The target is a Panacea domain-containing protein from Acinetobacter.

Target sequence: MDNKKYTAMDIANYIVNLVNVPDKKLCTLTHIKLQKILYYVQATYMAKNGGTPLFTNDIEKWQYGPVVREVYSEFKDFGISHINTTRSYLVREEKGNFQLVDTDICAIENDINISSHIKEVFNCLKDISAFDLVDRTHEEPMWKDLKHEILSRNTVLKYTSEEMTEYFTNHPLI

Starting binder: MSEEQREIMEEIRERFKKEAEKRSGEDPEEFKELFADSMLQSVTKKFGIEPDEATKYIKEFLAQ

A model of the two together, with the target as the first chain:
């Protein structure tokens, strides 16, 4: 079992790297699609690993489905454009100072259980638009049953490990 | 633009109208960004061009 914990930014950067290799030149990745792929990576990993998360960040319930806020902040300025580069990101140190870090892509690639899982989910989803993925997430009870509350924007709602694990155990993506 | 490409853009336009009707109460700018993802994927794949090049078609479409 892999005890290393990743940030969602590390996983996002790995996905950005996957889509931009030469043999995938006609694959597209917008910041909205990146969020859906992250969600499925986390939820399916939890389903296969007894609720253990792949990355540490929470997933929030937004109007257009699941979003990791930290990743949204780093990639939203791509707007309508394909994401063609990874992003450095800030990590808060113990003393409250920030350190700018880069994702170690090679370390993730060499973590075979993790990289194989990410690639499997990515290959399953890469040809589905963010628009269709959003529709898919809207039909899942975790979002659908809370639609009115999510759209009110009164409270930040989050996907729980328990609900993601239960749903994807019974409705496996892969 | 070739005749095949023109047909593809016409299909995209029809889908835009259909999906916009489903989301008439939503923020139109957020819908445009979400739909642009679908358009980027379709244009890149069906025109056989790089994603960065496909962005030109998306910007022109959304400016109309």
């Amino acid at each position: 079992m892999d005890n290393k914990k990743y940030t969602a930014m590390d996983i996002a950067n790995y996905i950005v790297n996957l889509v931009n290799v030469p043999d995938k030149k006609l694959c597209t990745l917008t910041h909205i699609k990146l969020q859906k792929i992250l969600y499925y990576v986390q939820a399916t990993y939890m389903a296969k690993n007894g609720g253990t998360p792949l990355f540490t960040n929470d997933i929030e319930k937004w109007q257009y489905g699941p979003v990791v806020r930290e990743v949204y902040s780093e990639f939203k300025d791509f707007g309508i454009s394909h994401i063609n580069t990874t992003r450095s990101y800030l990590v808060r140190e113990e003393k409250g100072n920030f350190q700018l870090v880069d994702t170690d892509i090679c370390a993730i690639e060499n973590d075979i259980n993790i990289s194989s899982h990410i690639k499997e989910v990515f290959n399953c989803l890469k040809d589905i638009s963010a628009f269709d993925l959003v529709d898919r997430t809207h039909e899942e009870p975790m979002w659908k049953d809370l639609k009115h509350e999510i759209l009110s924007r009164n409270t930040v709602l989050k996907y729980t490990s328990e609900e993601m694990t239960e749903y994807f155990t019974n409705h496996p993506l892969i | 633009m070739s005749e095949e490409q023109r047909e593809i853009m016409e299909e995209i336009r029809e889908r835009f109208k259909k999906e916009a009707e489903k989301r008439s109460g939503e923020d139109p700018e957020e819908f445009k960004e979400l739909f642009a993802d679908s358009m980027l994927q379709s244009v890149t794949k069906k025109f056989g061009i790089e994603p960065d090049e496909a962005t030109k078609y998306i910007k022109e479409f959304l400016a109309q």

All structures and outcomes here come from computation, not from experiment.

Q: Round 1 makes Phe31Trp and Glu33Thr. Binder Phe31 grazes target Tyr64 and Phe131, while Glu33 hydrogen-bonds to target His31 and rests against Gly79. A colleague expects this variant to bind more poorly than the starting design. Do you agree?

A: Yes, predicted binding is weaker, so the starting design remains the incumbent. Trp31 adds no contact, and Thr33 only brushes target Ile80. Binder Ser38 gains a hydrogen bond, but Glu26, Glu30 and Asp37 each lose a polar link. Threonine may be too short to reach target His31, though either change could be responsible.

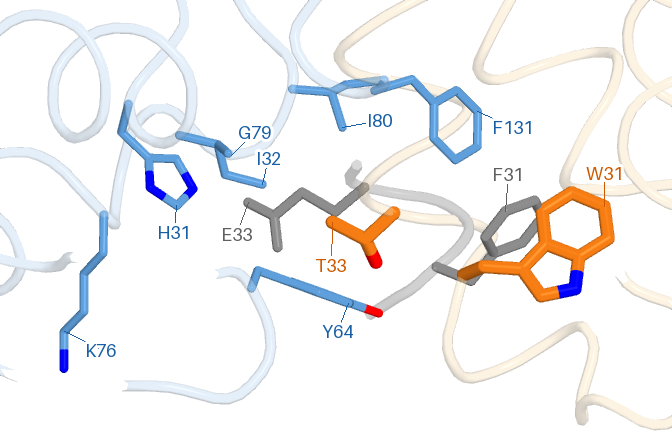
Phe31Trp and Glu33Thr near target His31, Tyr64 and Phe131, with old side chains gray, new ones orange and target residues blue. These views use one predicted model apiece and draw its polar contacts as dashes; the text follows the consensus of the predictions, so the two can differ.

Q: What is the expected outcome of Leu34Trp with Pro51Thr? Leu34, on the binder's second helix, nestles among target Ile32, Tyr64, Ala130 and Phe131. Pro51, on the third, lies against target Thr28 and His82.

A: Binding is predicted to be much weaker, and the incumbent stays. No reliable bound arrangement emerges. Tryptophan could overfill the hydrophobic space that leucine occupies, but the loss of proline may matter too.

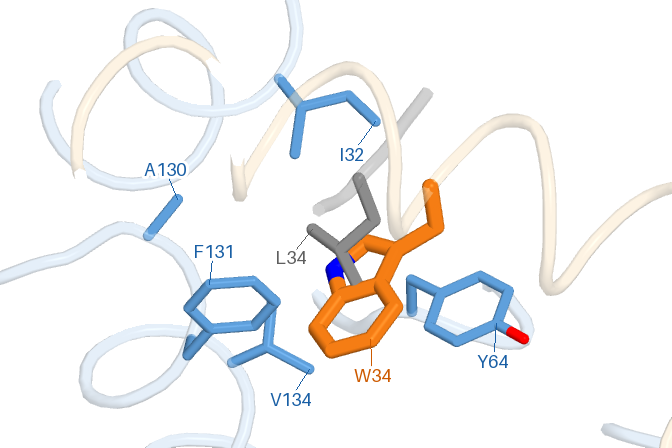
Leu34Trp among target Ile32, Tyr64, Ala130 and Phe131.

Q: Are Glu19Trp, Glu50Asp and Pro51Val worth making? Binder Glu19 leans on target Phe131, Glu50 skims target Lys25, and Pro51 meets target Thr28 and His82.

A: Probably not; predicted binding falls sharply and the variant is dropped. Its placement is too uncertain to read contacts from. Tryptophan brings considerable bulk and valine lacks proline's rigid ring, but the three effects cannot be separated.

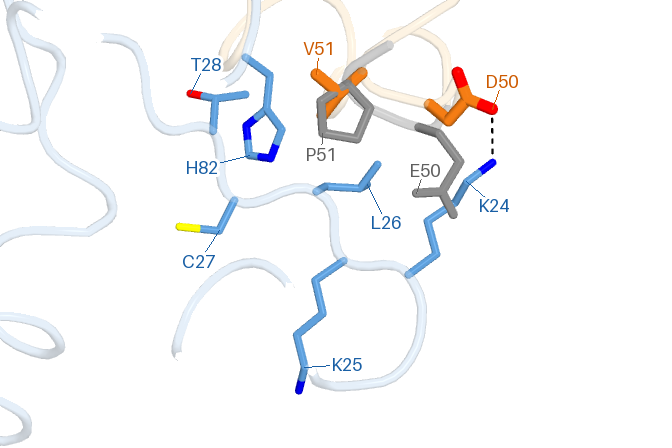
Glu50Asp and Pro51Val near target Lys25, Thr28 and His82.

Q: Will Asp27Ser with Pro51Glu let the binder engage more strongly? Asp27 sits in a binder loop at the fringe of target Tyr64, and Pro51 contacts target Thr28 and His82.

A: No, far less strongly in the prediction, so neither is kept. Again the complex is poorly defined. A flexible, charged glutamate may be a poor substitute for a compact ring, although Asp27Ser could contribute.

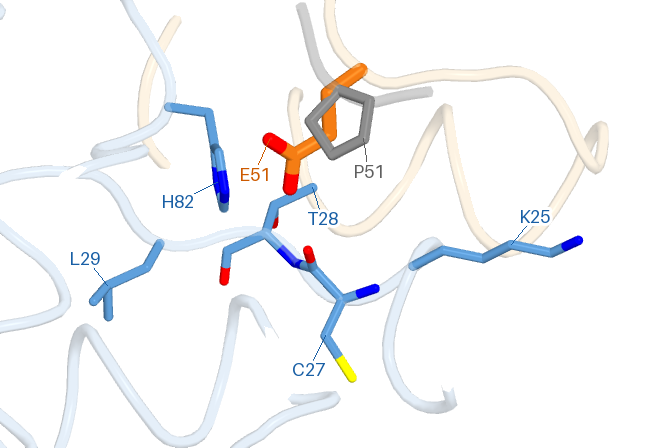
Pro51Glu near target Thr28 and His82, with the variant laid onto the earlier design's pose.

Q: Is predicted binding diminished by Leu40Ile? Binder Leu40 projects from the second helix onto target Thr28 and His82.

A: Yes, it is predicted to be greatly diminished, with no dependable docking, and Leu40 stays. Isoleucine is the same size as leucine but branches closer to the backbone. That suggests this site needs a particular shape as well as a hydrophobic side chain.

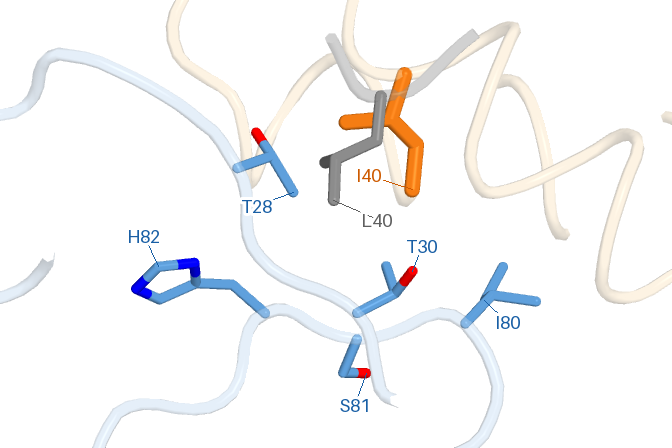
Leu40Ile beside target Thr28 and His82.

Q: Leu34Asn replaces the binder leucine surrounded by target Ile32, Tyr64, Ala130 and Phe131. Is my colleague right to expect poorer binding than the incumbent's?

A: Yes, the model points to a large loss and cannot settle on a placement. Leu34 is retained. Asparagine has a similar outline, but its polar amide would probably be costly to bury here. This single change shows that position 34 matters in its own right.

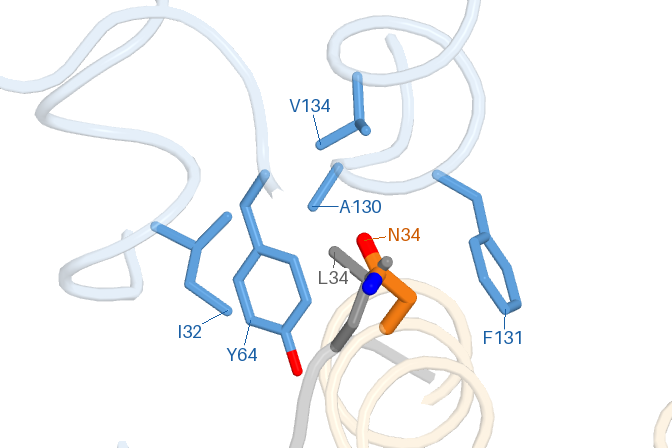
Leu34Asn among target Ile32, Tyr64, Ala130 and Phe131.

Q: What should we expect from Leu34Val with Pro51Tyr? These alter the binder's contacts with the target's Ile32 and Phe131 patch and its Thr28 and His82 patch, respectively.

A: Modelled binding is greatly diminished, leaving the incumbent in place. No trustworthy complex appears. Valine may underfill one site while tyrosine crowds the other. Every variant lacking Pro51 has fared badly, but each carries other changes, so the case against replacing it is circumstantial.

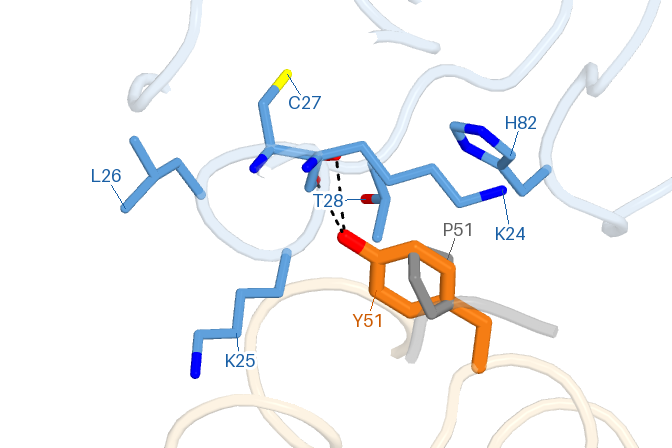
Pro51Tyr near target Thr28 and His82.

Q: Binder Ile49 lies in a loop, in slight contact with target Leu26. Is Ile49Phe worth a try?

A: Probably not; a steep drop in binding is predicted and Ile49 stays. The variant has no convincing pose, and so slight an original contact does not explain why. The aromatic ring might disturb the binder's own packing.

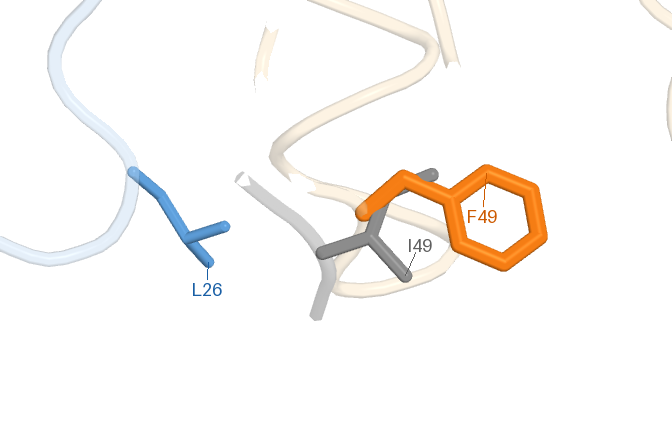
Ile49Phe beside target Leu26.

Q: Will Lys22Arg strengthen the interaction? Lys22, on the binder's first helix, has no lasting contact with the target.

A: No, predicted binding is about as strong, and the change is not adopted. Arg22 keeps the positive charge and likewise finds no steady partner. The salt bridge from binder Glu30 to target Arg153 disappears, hinting that it contributes little.

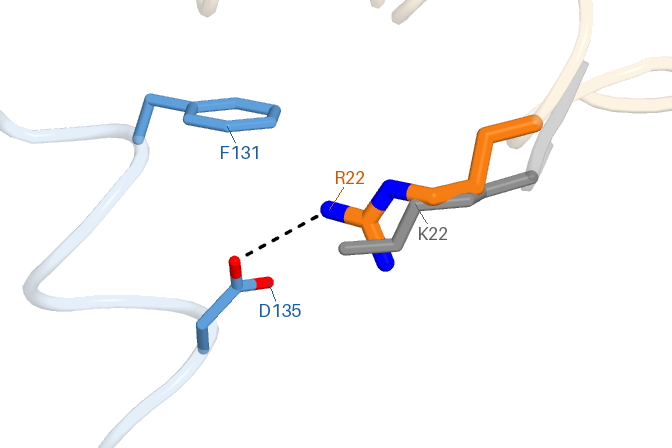
Lys22Arg with target Phe131 and Asp135.

Q: Does Gln41Met diminish predicted binding? Binder Gln41 rests on target Asp127 and hydrogen-bonds to its backbone.

A: No, binding is expected to be about the same, and the incumbent stands. However, the binder docks differently, with Met41 against target Tyr64. Methionine cannot reproduce glutamine's hydrogen bond, which may help hold the original orientation.

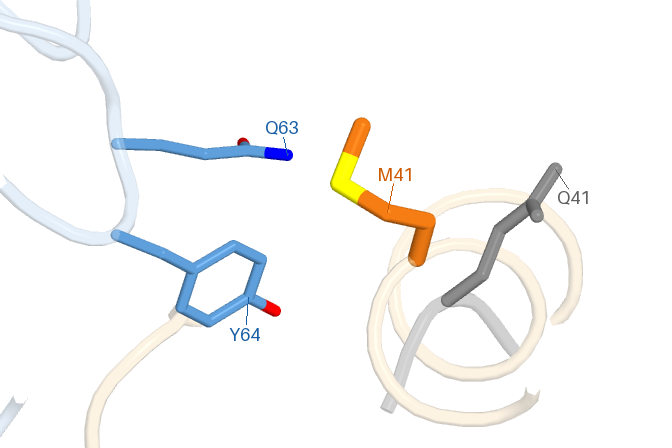
Gln41Met near target Gln63 and Tyr64, with the old binder laid onto the new pose.

Q: Arg23Ser replaces a binder loop residue that lies against target Phe131. Is the variant predicted to bind more poorly, as my colleague suspects?

A: Yes, computed binding is weaker, so Arg23 remains. Ser23 has no steady target contact. Binder Glu50 gains contact with target Lys25, and Glu30 loses its salt bridge. Arginine's long chain and flat, charged tip can cover an aromatic ring that serine is probably too short to reach.

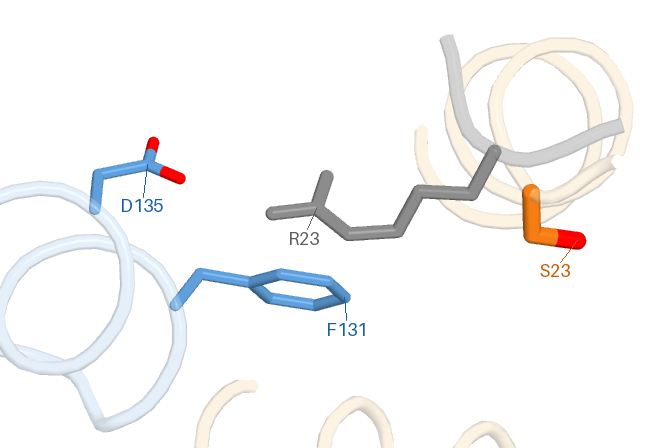
Arg23Ser near target Phe131 and Asp135.

Q: What is the likely result of Lys22His with Gln41Leu? Binder Lys22 has no regular partner on the target, whereas Gln41 bonds to the backbone of target Asp127.

A: Binding is expected to diminish, so both are set aside. His22 remains unengaged, and the binder shifts until Leu41 just brushes target Gln63 and Tyr64. Both hydrophobic replacements of Gln41 thus come with a different pose, though the predicted weakening here could involve either change.

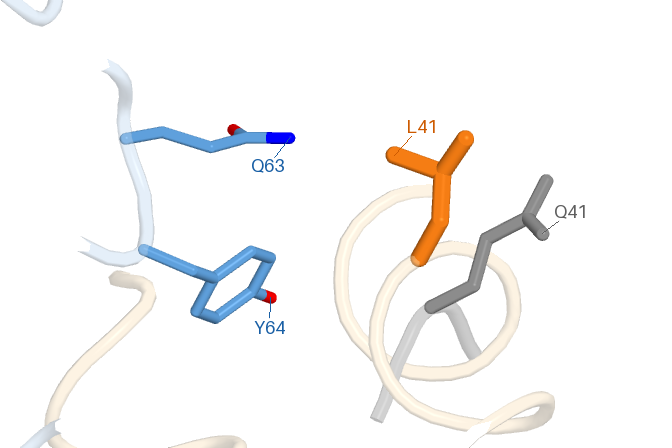
Gln41Leu near target Gln63 and Tyr64, with the old binder laid onto the new pose.

Q: Consider Glu30Ile, Glu33Leu and Ser38Asp, all on the binder's second helix. Glu30 contacts target Tyr64 and pairs with Arg153, Glu33 bonds to target His31 and touches Gly79, and Ser38 grazes target Ser129 and Phe131. Worth it?

A: Probably, yes. A gain in binding is predicted, and this becomes the incumbent. Ile30 keeps the contact with target Tyr64, Leu33 meets target Ile32, and Asp38 sits closer against target Ser129 and Phe131. Binder Gln41 and Thr44 gain hydrogen bonds to target Lys33 and the Leu26 backbone, while binder Glu26 and Leu34 lose their hold on target Tyr64. Hydrophobic side chains plausibly suit this patch better than two glutamates, but the credit belongs to the trio.

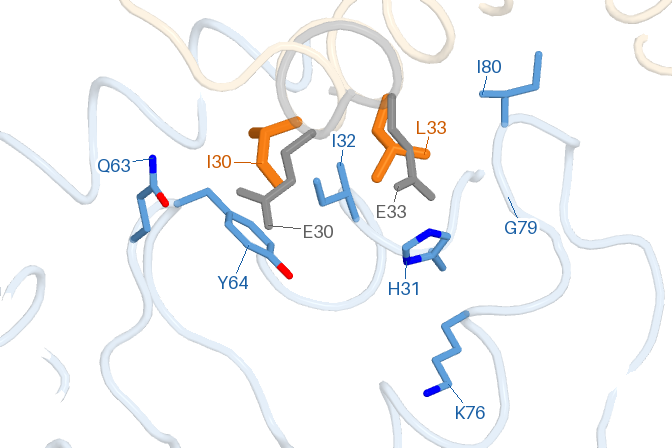
Glu30Ile and Glu33Leu near target His31, Ile32 and Tyr64.

Q: Will Glu19Ile with Ser42Leu make the new incumbent engage more strongly? Binder Glu19 lies on target Phe131, and Ser42 has no consistent target contact.

A: Yes, more strongly according to the model, and both carry forward. Ile19 still contacts target Phe131, now offering the ring an uncharged, hydrophobic surface. Leu42 stays out of contact but may stabilize its helix. Elsewhere, binder Leu33 reaches target His31, Asp27 and Asp52 gain hydrogen bonds, and Leu34 slips off target Val134. Either change could drive the gain.

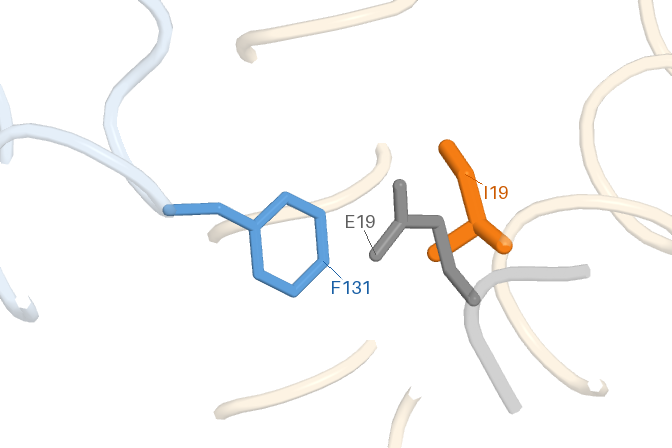
Glu19Ile beside target Phe131.

Q: Is computed binding diminished by Asp37Ser? Binder Asp37 hydrogen-bonds to target Thr30 and the Ala130 backbone, forms a salt bridge with target Lys33, and presses against all three.

A: No; it is predicted to be enhanced, making this the incumbent. Ser37 keeps only the contact and hydrogen bond with target Thr30. Binder Asp38 now bonds to target Ser129 and the Ala130 backbone, while Asp27, Asp52 and Lys59 lose hydrogen bonds. Removing one of two adjacent negative charges may let the other settle in, so a residue with many contacts can still be worth replacing.

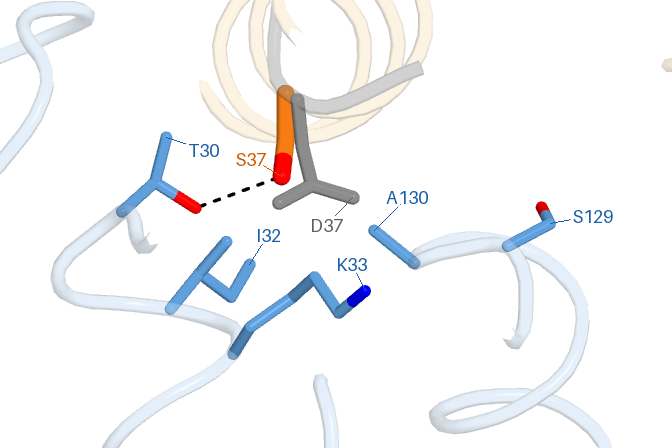
Asp37Ser near target Thr30, Lys33, Ser129 and Ala130.

Q: Binder Lys32 only skims target Ile80. Is my colleague correct to expect that Lys32Asn binds more poorly than the incumbent?

A: No, predicted binding is comparable, and Lys32 is kept. Asn32 makes the same glancing contact, suggesting that neither length nor charge matters much at this edge.

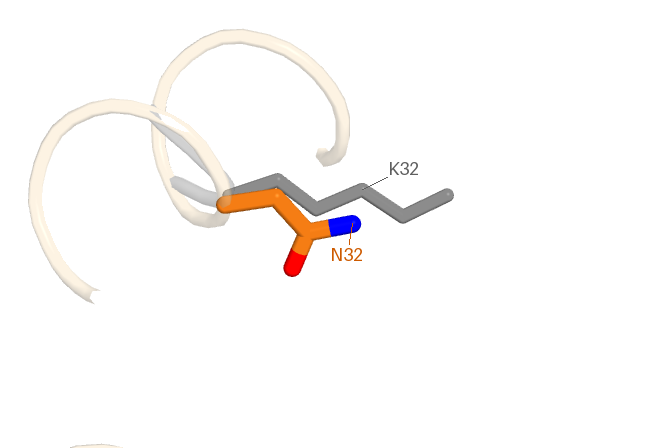
Lys32Asn, with no target residue close enough to be drawn.

Q: What outcome is expected for Asp38Phe? Binder Asp38 rests on target Ser129 and hydrogen-bonds to it and to the Ala130 backbone.

A: Modelled binding is diminished, so Asp38 stays. Phe38 lies against target Ser129 and Phe131 but can make neither hydrogen bond. The added aromatic contact apparently does not make up for them.

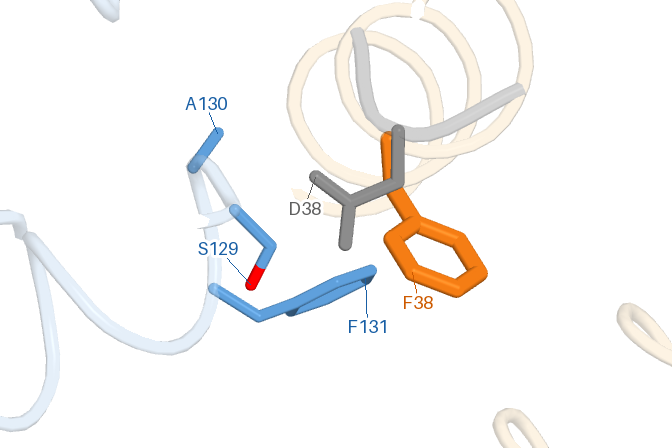
Asp38Phe beside target Ser129, Ala130 and Phe131.

Q: How about Asp38Glu with Thr55Ser? Binder Asp38 bonds to target Ser129 and the Ala130 backbone, and Thr55, on the third helix, touches target Ser81.

A: Probably not worthwhile; predicted binding falls a long way and the incumbent holds. Glu38 keeps the bond to target Ser129 and touches Phe131, but loses the Ala130 bond. Ser55 stays on target Ser81 and bonds to the His82 backbone. Binder Thr44 and Asp52 gain contacts, while Ile58 leaves target Ile80. Glutamate may be too long for aspartate's niche, though Thr55Ser could share the blame.

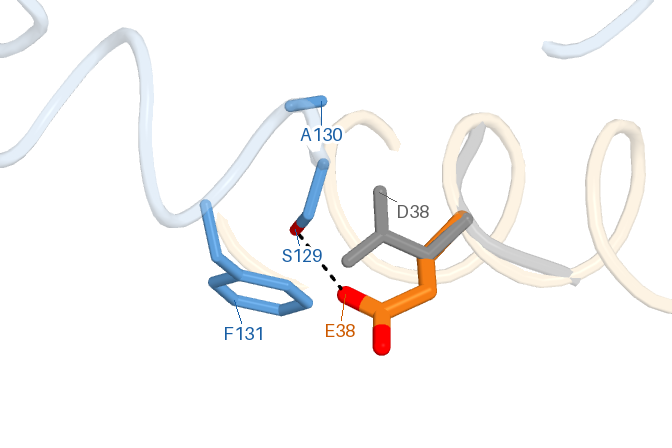
Asp38Glu beside target Ser129, Ala130 and Phe131.

The best design comes from round 15 and carries Glu19Ile, Glu30Ile, Glu33Leu, Asp37Ser, Ser38Asp and Ser42Leu. It is predicted to bind far better than the start, through a confidently modelled interface.

Final binder: MSEEQREIMEEIRERFKKIAEKRSGEDPEIFKLLFASDMLQLVTKKFGIEPDEATKYIKEFLAQ

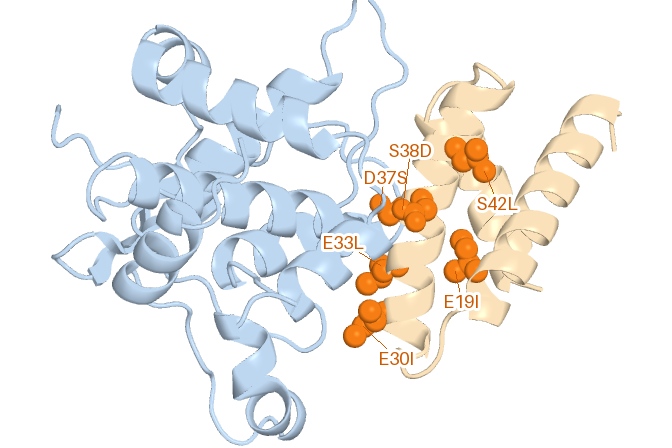
The final complex, with the target pale blue, the binder pale orange and side chains that differ from the start as orange spheres.

The predictions favor a hydrophobic cluster centred on binder Leu34, which meets target Ile32, Ala130, Phe131 and Val134. Binder Ile19, Phe31, Phe35 and the long Arg23 also surround target Phe131, with Arg23 pairing with target Asp135. Binder Ile30 and Leu33 cover target Tyr64 and His31, although their individual benefits are untested. A second patch calls for the shape of binder Leu40, and probably Pro51, against target Thr28 and His82, with binder Ala36, Ile58 and Lys59 around target Ile80.

Between these patches, the predictions favor precisely sized polar residues: a small Ser37 for target Thr30, a short Asp38 for target Ser129 and the Ala130 backbone, and Gln41 for target Lys33 and the Asp127 backbone. They argue against a polar residue at binder position 34, isoleucine at 40, a short side chain at 23, and phenylalanine at 38 or 49. Hydrophobic residues at 41 risk a different pose, while the changes tried alone at 22 and 32 offer no predicted gain.